# Mutations in a minibinder against a DUF2764 family protein

The target was a DUF2764 family protein from Bacillota.

Target sequence: MASYYYLLSSLPMLAASAPPPFDYPTFLEMCRSSVSAATYGALEQLTVDSDKGPLLRSWAVFYRRLRQELRYQRLQKLGKPCQAPADREAAAAVQAAIAAENPLLGEQQLLELEFRQIDALVGFHVFDDTALFGYALKLQLMQRLHGFQFETGKAEFVSLLDGIQQKIYRL

Starting binder sequence: GYDEDMKELDKLEKKVAELEEKYFKSKDKKERKKIKKEIYKVAKEYVTIIKTSGDRNIYESSLPGLRFILKVMEKVD

The predicted pose of the binder on its target:
């Protein structure tokens, strides 16, 4: 069992409510001298859709459930035929997120849920592969939220969305 | 995922463009009203896909489409 005591002790804590402390390429560089070539390759190939290994297999079950629920509720809102997911455990969380006044707030709520899920899956692991990949996965999720230009783009997005929705409502 | 959602958004943008052309070529007020309703239906689908994507990259990528759709809705309003 590999131990990453010095690496993981040197990494800043990640909070779903804050921007990432660095991007993923920077994280990979920080890992390069502390992990085996095989582990580095696995980290390099890691995405939010990864499903190999005990942590990521369990994560993939959760993440697929979440995305299936998002798609189901989309089709329901559109009045299109869709088979309900076999597991509706994520239904309440997804409904709350898509009910948020703007999608950015909904994404933040989903990120918080995803972080809690990763924490539960990591459990009591602190300095092993499970802890390392949990950290990496959180960082991958954060990058998806922080790739949007928040200055002009965020304000414009909310304004456009609101404008379209108000016209739909009044039709 | 993201790639599939962006393909669907592109199709909806093209549909709105087609409906806008039909709207302004039509001389029948009843037909124009039907086309306006269809434009609004497509706009609702567009917004719904964005809100349920689960990938915030779609928000920045959809800005041009949102601008276009709102402008069309204003023209047929």
């Amino acid at each position: 069992m590999a131990s990453y005591y010095y690496l993981l002790s040197s990494l800043p804590m990640l909070a779903a409510s804050a921007p990432p402390p660095f991007d993923y390429p920077t994280f990979l560089e920080m890992c390069r001298s502390s992990v085996s070539a095989a582990t580095y390759g696995a980290l390099e190939q890691l995405t939010v859709d990864s499903d190999k290994g005990p942590l990521l297999r369990s994560w993939a079950v959760f993440y697929r459930r979440l995305r299936q629920e998002l798609r189901y509720q989309r089709l329901q809102k559109l009045g299109k035929p869709c088979q309900a997911p076999a597991d509706r455990e994520a239904a309440a969380a997804v409904q709350a997120a898509i009910a948020a006044e703007n999608p950015l707030l909904g994404e933040q709520q989903l990120l918080e849920l995803e972080f809690r899920q990763i924490d539960a899956l990591v459990g009591f692991h602190v300095f092993d592969d499970t802890a390392l990949f949990g950290y990496a996965l959180k960082l991958q999720l954060m990058q998806r939220l922080h790739g949007f230009q928040f200055e002009t783009g965020k304000a414009e997005f909310v304004s456009l969305l609101d404008g379209i929705q108000q016209k739909i409502y009044r039709l | 995922g993201y790639d599939e959602d962006m393909k669907e958004l592109d199709k909806l943008e093209k549909k709105v463009a087609e409906l806008e052309e039909k709207y302004f070529k039509s001389k029948d007020k009843k037909e124009r009203k039907k086309i306006k309703k269809e434009i609004y239906k497509v706009a609702k689908e567009y917004v719904t896909i964005i809100k349920t994507s689960g990938d915030r990259n779609i928000y920045e990528s959809s800005l041009p489409g949102l601008r276009f759709i709102l402008k069309v809705m204003e023209k047929v309003d």

Every structure described here, like every gain, loss or neutral effect, was computed rather than measured.

1. R56E reversed a charge in the binder's third helix, where arginine had rested against target E107, R144 and L145. The predicted outcome was a loss of binding relative to the reference, meaning the best design so far, here the starting sequence. The mutant could not be placed reliably on the target, which left the cause open.

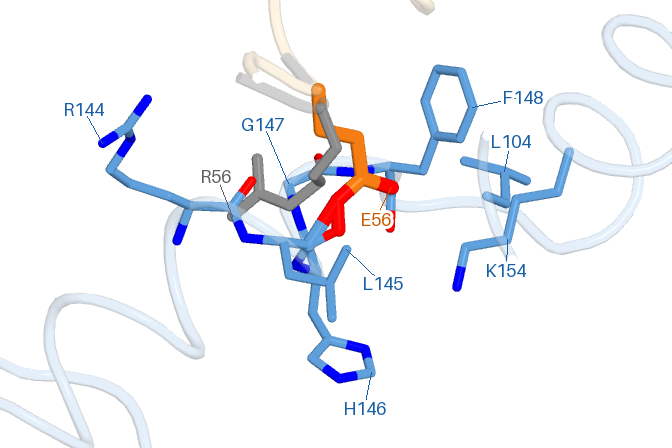
R56E is shown near target R144 and L145, with the old side chain gray, the new one orange and target residues blue. These views use one predicted model apiece and draw its polar contacts as dashes; the text follows the consensus of the predictions, so the two can differ.

2. T48E/T52S/N57D/L70K altered the second and third helices. Binder T48 had touched target R74, K77 and L78, and T52 had hydrogen-bonded to R74. Binder N57 had grazed target R144, while L70 had lain along target L160, G163, I164 and K167. The mutant was predicted to bind less tightly than the reference. Its placement was uncertain, and no single mutation could be blamed.

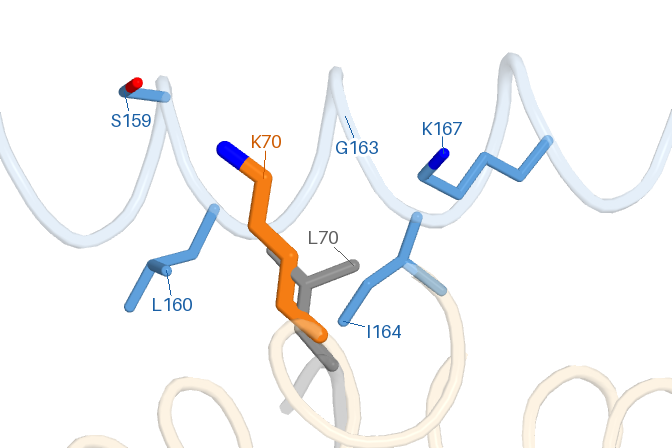
L70K is shown with target L160, I164 and K167.

3. Y59P replaced a third-helix tyrosine that had nestled among target P103, L104, F148 and F157 and hydrogen-bonded to E107. In this variant, modelled recognition of the target was poorer. No dependable structure emerged, but proline would remove the aromatic surface and might also distort the helix.

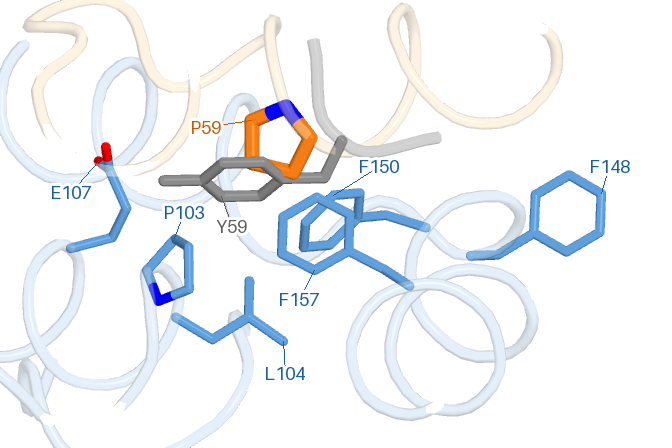
Y59P is shown with target P103, L104, F148 and F157.

4. T52V/Y59L/L70K/M73I changed the threonine bonded to target R74, the tyrosine beside target F148, and two third-helix residues that had met target I164 and K167. The computed outcome was a large loss of binding. The new contacts were uncertain, although losing the threonine hydroxyl and the aromatic ring may have contributed.

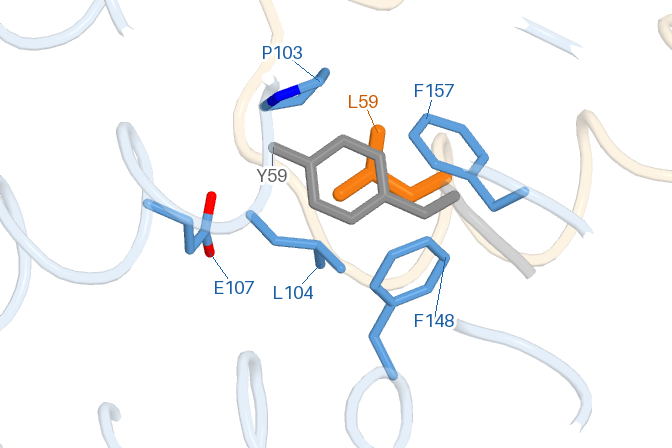
Y59L is shown with target L104, E107 and F148.

5. N57Y enlarged a third-helix residue that had only brushed target R144 and G147. The resulting complex was predicted to be less tight than that of the reference. The mutant had no well-defined placement, and the faint original contacts did not explain the loss.

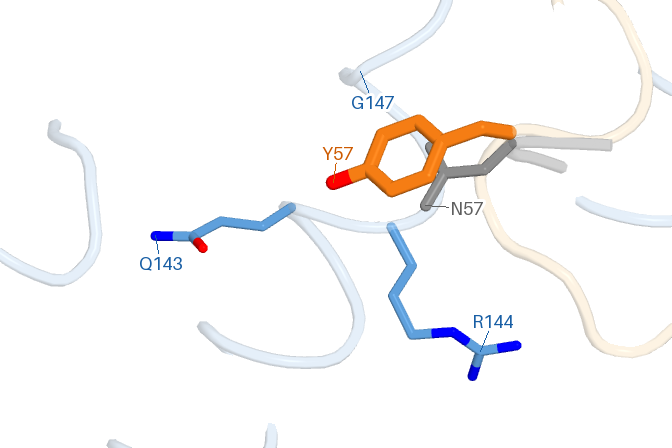
N57Y is laid onto the earlier design's pose beside target Q143, R144 and G147.

6. A43N/V47I/D55H/R67M spanned the second helix, the following loop and the third helix. Binder V47 had sat against target L161, I164 and Q165, and binder R67 had formed a salt bridge with target E156. The other two had made only marginal contact. Predicted recognition was much poorer, and no trustworthy arrangement was found. Crowding, added polarity near target I164, or loss of the salt bridge could each have played a part.

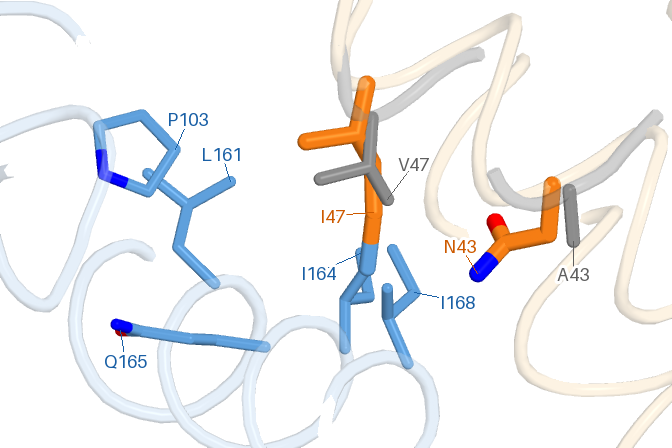
V47I and A43N are shown with target L161, I164 and I168.

7. T52D replaced the second-helix threonine that had hydrogen-bonded to target R74 and touched I98. The outcome was a predicted loss of binding. The geometry remained unresolved, but the result suggested that a negative charge near the arginine was no substitute for threonine's hydroxyl and methyl groups.

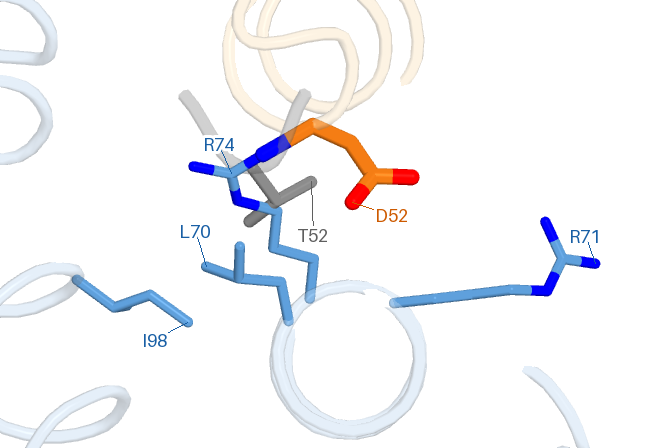
T52D is shown with target R74 and I98.

8. Y40L/R56S/R67F/L70W changed a second-helix tyrosine that had leaned on target K167, I168 and L171, along with third-helix residues that had met target R144, E156 and I164, respectively. The mutant was expected to bind far less tightly than the reference. With no reliable model of the complex, the loss could not be apportioned.

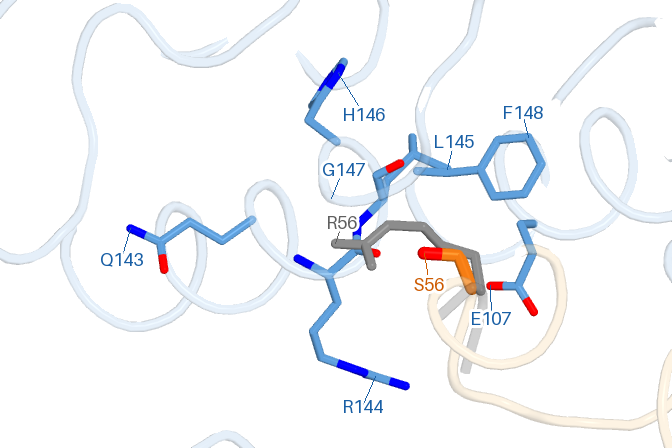
R56S is laid onto the earlier design's pose near target E107, R144 and L145.

9. D5N neutralized a first-helix aspartate that had formed a salt bridge with target R74. Recognition was computed to be poorer. Although the new contacts could not be established, asparagine is close to aspartate in size, so the missing charge was the likely cause.

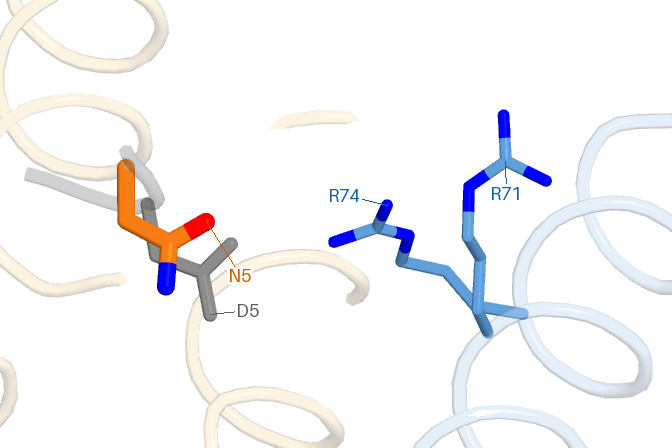
D5N is shown with target R71 and R74.

10. Y40I/E45A/N57E/E74Q removed the tyrosine beside target I168 and a second-helix glutamate that had touched target L78 and paired with K80. Binder N57 and E74 had scarcely reached the target. The modelled outcome was a loss of binding, and the starting design remained the reference. The mutant's position was unclear, but reduced packing and the lost ion pair were plausible contributors.

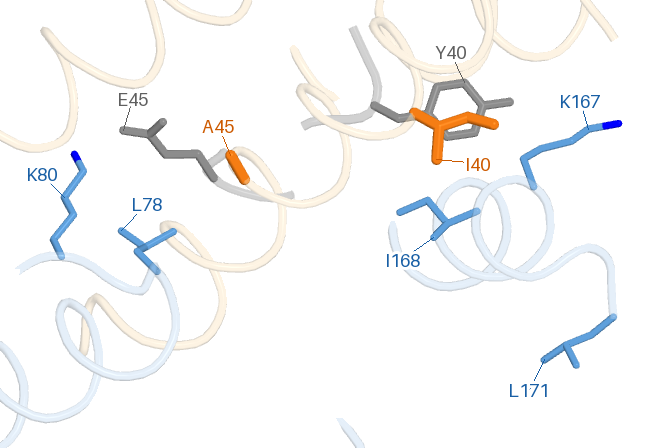
Y40I and E45A are shown with target L78, K80, I168 and L171.

11. G54F added a side chain in the loop between the second and third helices, where glycine had offered only a backbone hydrogen bond to target R144. The mutant was predicted to bind far more tightly and became the reference. Its ring lay among target L70, A97, I98, G106, E107 and L110, and filling this largely nonpolar pocket probably produced the gain. Elsewhere, binder K51 reached target Q165, binder Y59 lost its contacts with target E107, and binder R56 came near the like charge of target K154.

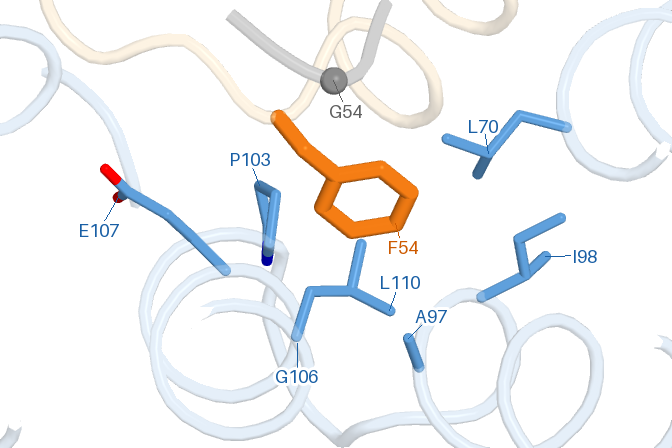
G54F is shown with target L70, A97, I98 and L110.

12. I49L/T52V/Y59L/L70K was made with F54 in place. Binder I49, through its backbone, and T52 had both hydrogen-bonded to target R74. The tyrosine had met target P103, L104, F148 and F157, and the leucine target I164 and K167. Predicted recognition was much poorer. The hydrogen bonds to R74 disappeared, binder L59 kept only target P103 and F157, and binder E45 lost its salt bridge to target K80. Binder L49 and V52 now touched target L78, suggesting that the second helix had slipped.

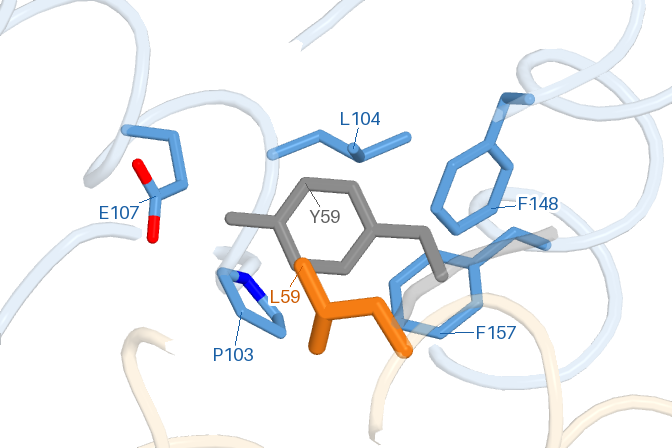
Y59L is shown with target P103, L104, F148 and F157.

13. E74D shortened an acidic residue late in the third helix that had been in glancing contact with target K167. The computed outcome was no real change in binding, and the reference was kept. The aspartate formed a salt bridge with K167, while binder E60 drew away from target G147. A peripheral ion pair may have added little because water competes for both charges.

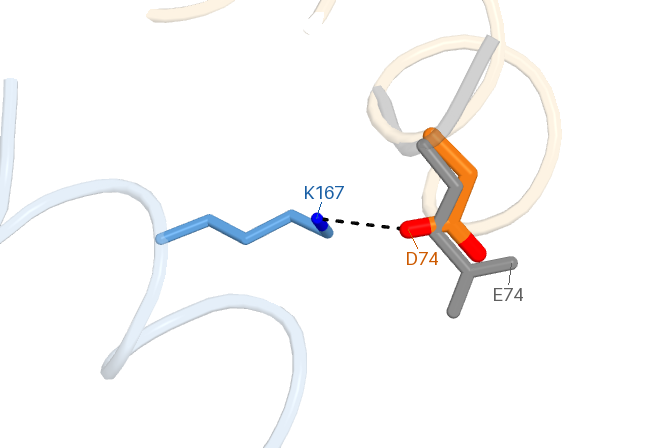
E74D is shown with target K167.

14. G1D/I50V/R56E/L70K changed a terminal glycine with no lasting contact, a second-helix isoleucine against target F157, and the leucine beside target I164 and K167. Binder R56 had paired with target E107 but also lain near target K154. The mutant was predicted to bind more tightly, and all four mutations joined G54F in the new reference. Binder D1 formed a salt bridge with target R67, V50 still met target F157, and K70 lay against target L160 and I164. Binder E56 kept a backbone hydrogen bond with target R144 and gained a hydrogen bond to the backbone of target G147. The new ion pair and relief of repulsion near K154 may have helped, but neither was isolated. R56E alone had fared worse in the starting design, so its effect possibly depended on F54, or its companions outweighed it.

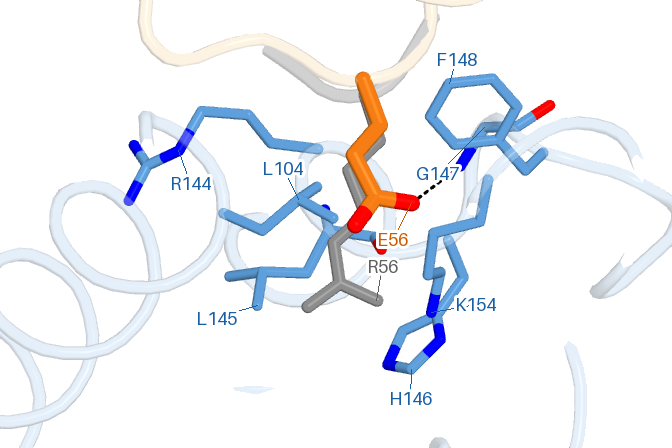
R56E is shown with target R144, G147 and K154.

15. F54H/D55T/Y59A/L66H altered the loop phenylalanine in the pocket, its neighbor against target R144, and the tyrosine beside target F148. Binder L66, in the third helix, had touched target F157, L160, L161 and I164. Modelled recognition was much poorer, with no credible placement. Making several nonpolar contacts smaller or more polar at once probably undermined the core of the interface.

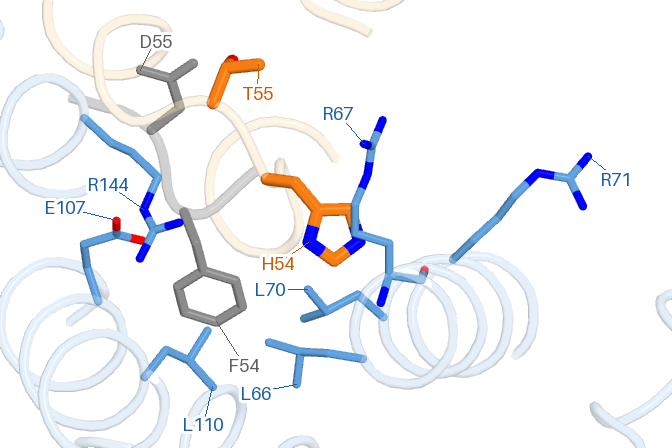
F54H and D55T are laid onto the earlier design's pose near target L70, L110 and R144.

16. T52E put a longer, charged side chain where threonine had hydrogen-bonded to target R74 and touched I98. The predicted outcome was a large loss of binding. Glutamate formed a salt bridge with target K77 and still touched R74, but gave up the hydrogen bond and the I98 contact. Binder I49 also lost its backbone bond to R74, and binder K51 left target Q165. As with T52D, a compact, neutral residue appeared to suit this site better than an acid.

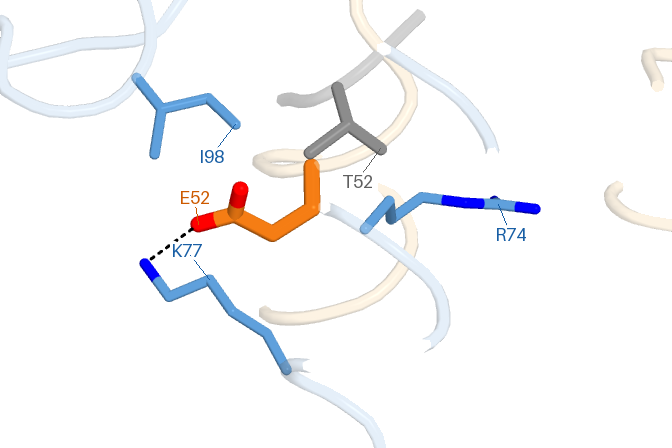
T52E is shown with target R74, K77 and I98.

17. D5G/K36T/K37L/K51R removed the aspartate paired with target R74 and changed three second-helix lysines. Binder K36 and K37 had skimmed target L171, while K51 had rested on target P103, L161 and Q165. The mutant was expected to bind far less tightly than the reference. Binder L37 settled against target L171, and R51 hydrogen-bonded to the backbone of target A100 and E101. However, target R74 lost its salt bridge to binder D5 and its existing hydrogen bonds to I49 and T52, gaining a bond to the T52 backbone instead. That disruption may have outweighed the additions.

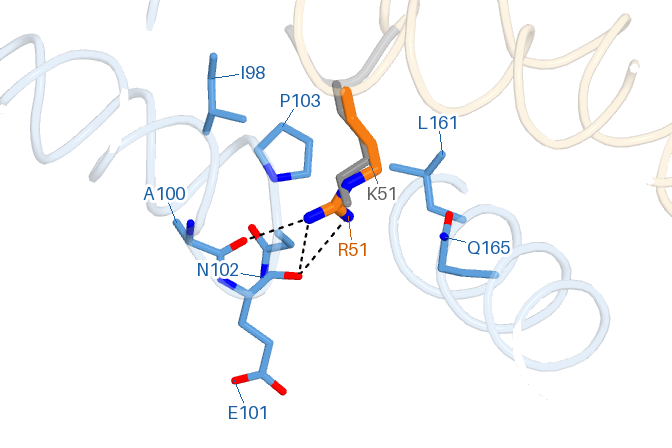
K51R is shown with target A100, E101, P103 and L161.

The best design overall was mutant 14, which carried G1D/I50V/G54F/R56E/L70K and was predicted to bind far better than the start, through a confidently modelled interface.

Final binder sequence: DYDEDMKELDKLEKKVAELEEKYFKSKDKKERKKIKKEIYKVAKEYVTIVKTSFDENIYESSLPGLRFIKKVMEKVD

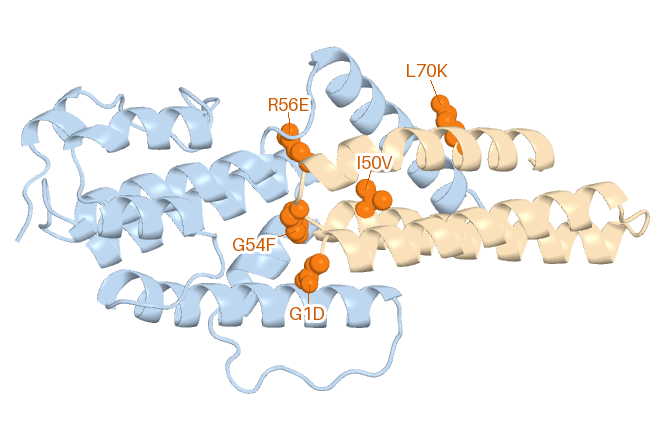
The whole final complex is shown with the target pale blue, the binder pale orange and side chains that differ from the start as orange spheres.

Above all, the predictions favored phenylalanine at binder position 54, in the pocket lined by target L70, A97, I98 and L110. Around target R74 they favored an acid at binder position 5, threonine at 52 and an undisturbed backbone hydrogen bond from 49. Tyrosine at 59 suited the target patch formed by P103, L104, F148 and F157. Largely nonpolar side chains at binder 40, 47, 50, 63, 66 and 73 covered the target from F157 to L171, though none was tested alone. Acids at binder 1 and 56, valine at 50 and lysine at 70 were favored only as a group.

The predictions disfavored acids at binder 52, loss of the charge at 5, tyrosine at 57, proline at 59 and combinations that stripped the nonpolar core. A new salt bridge was not enough in itself: one at the edge left predicted binding about the same, and one gained at the expense of the hydrogen bonds to target R74 accompanied a large predicted loss.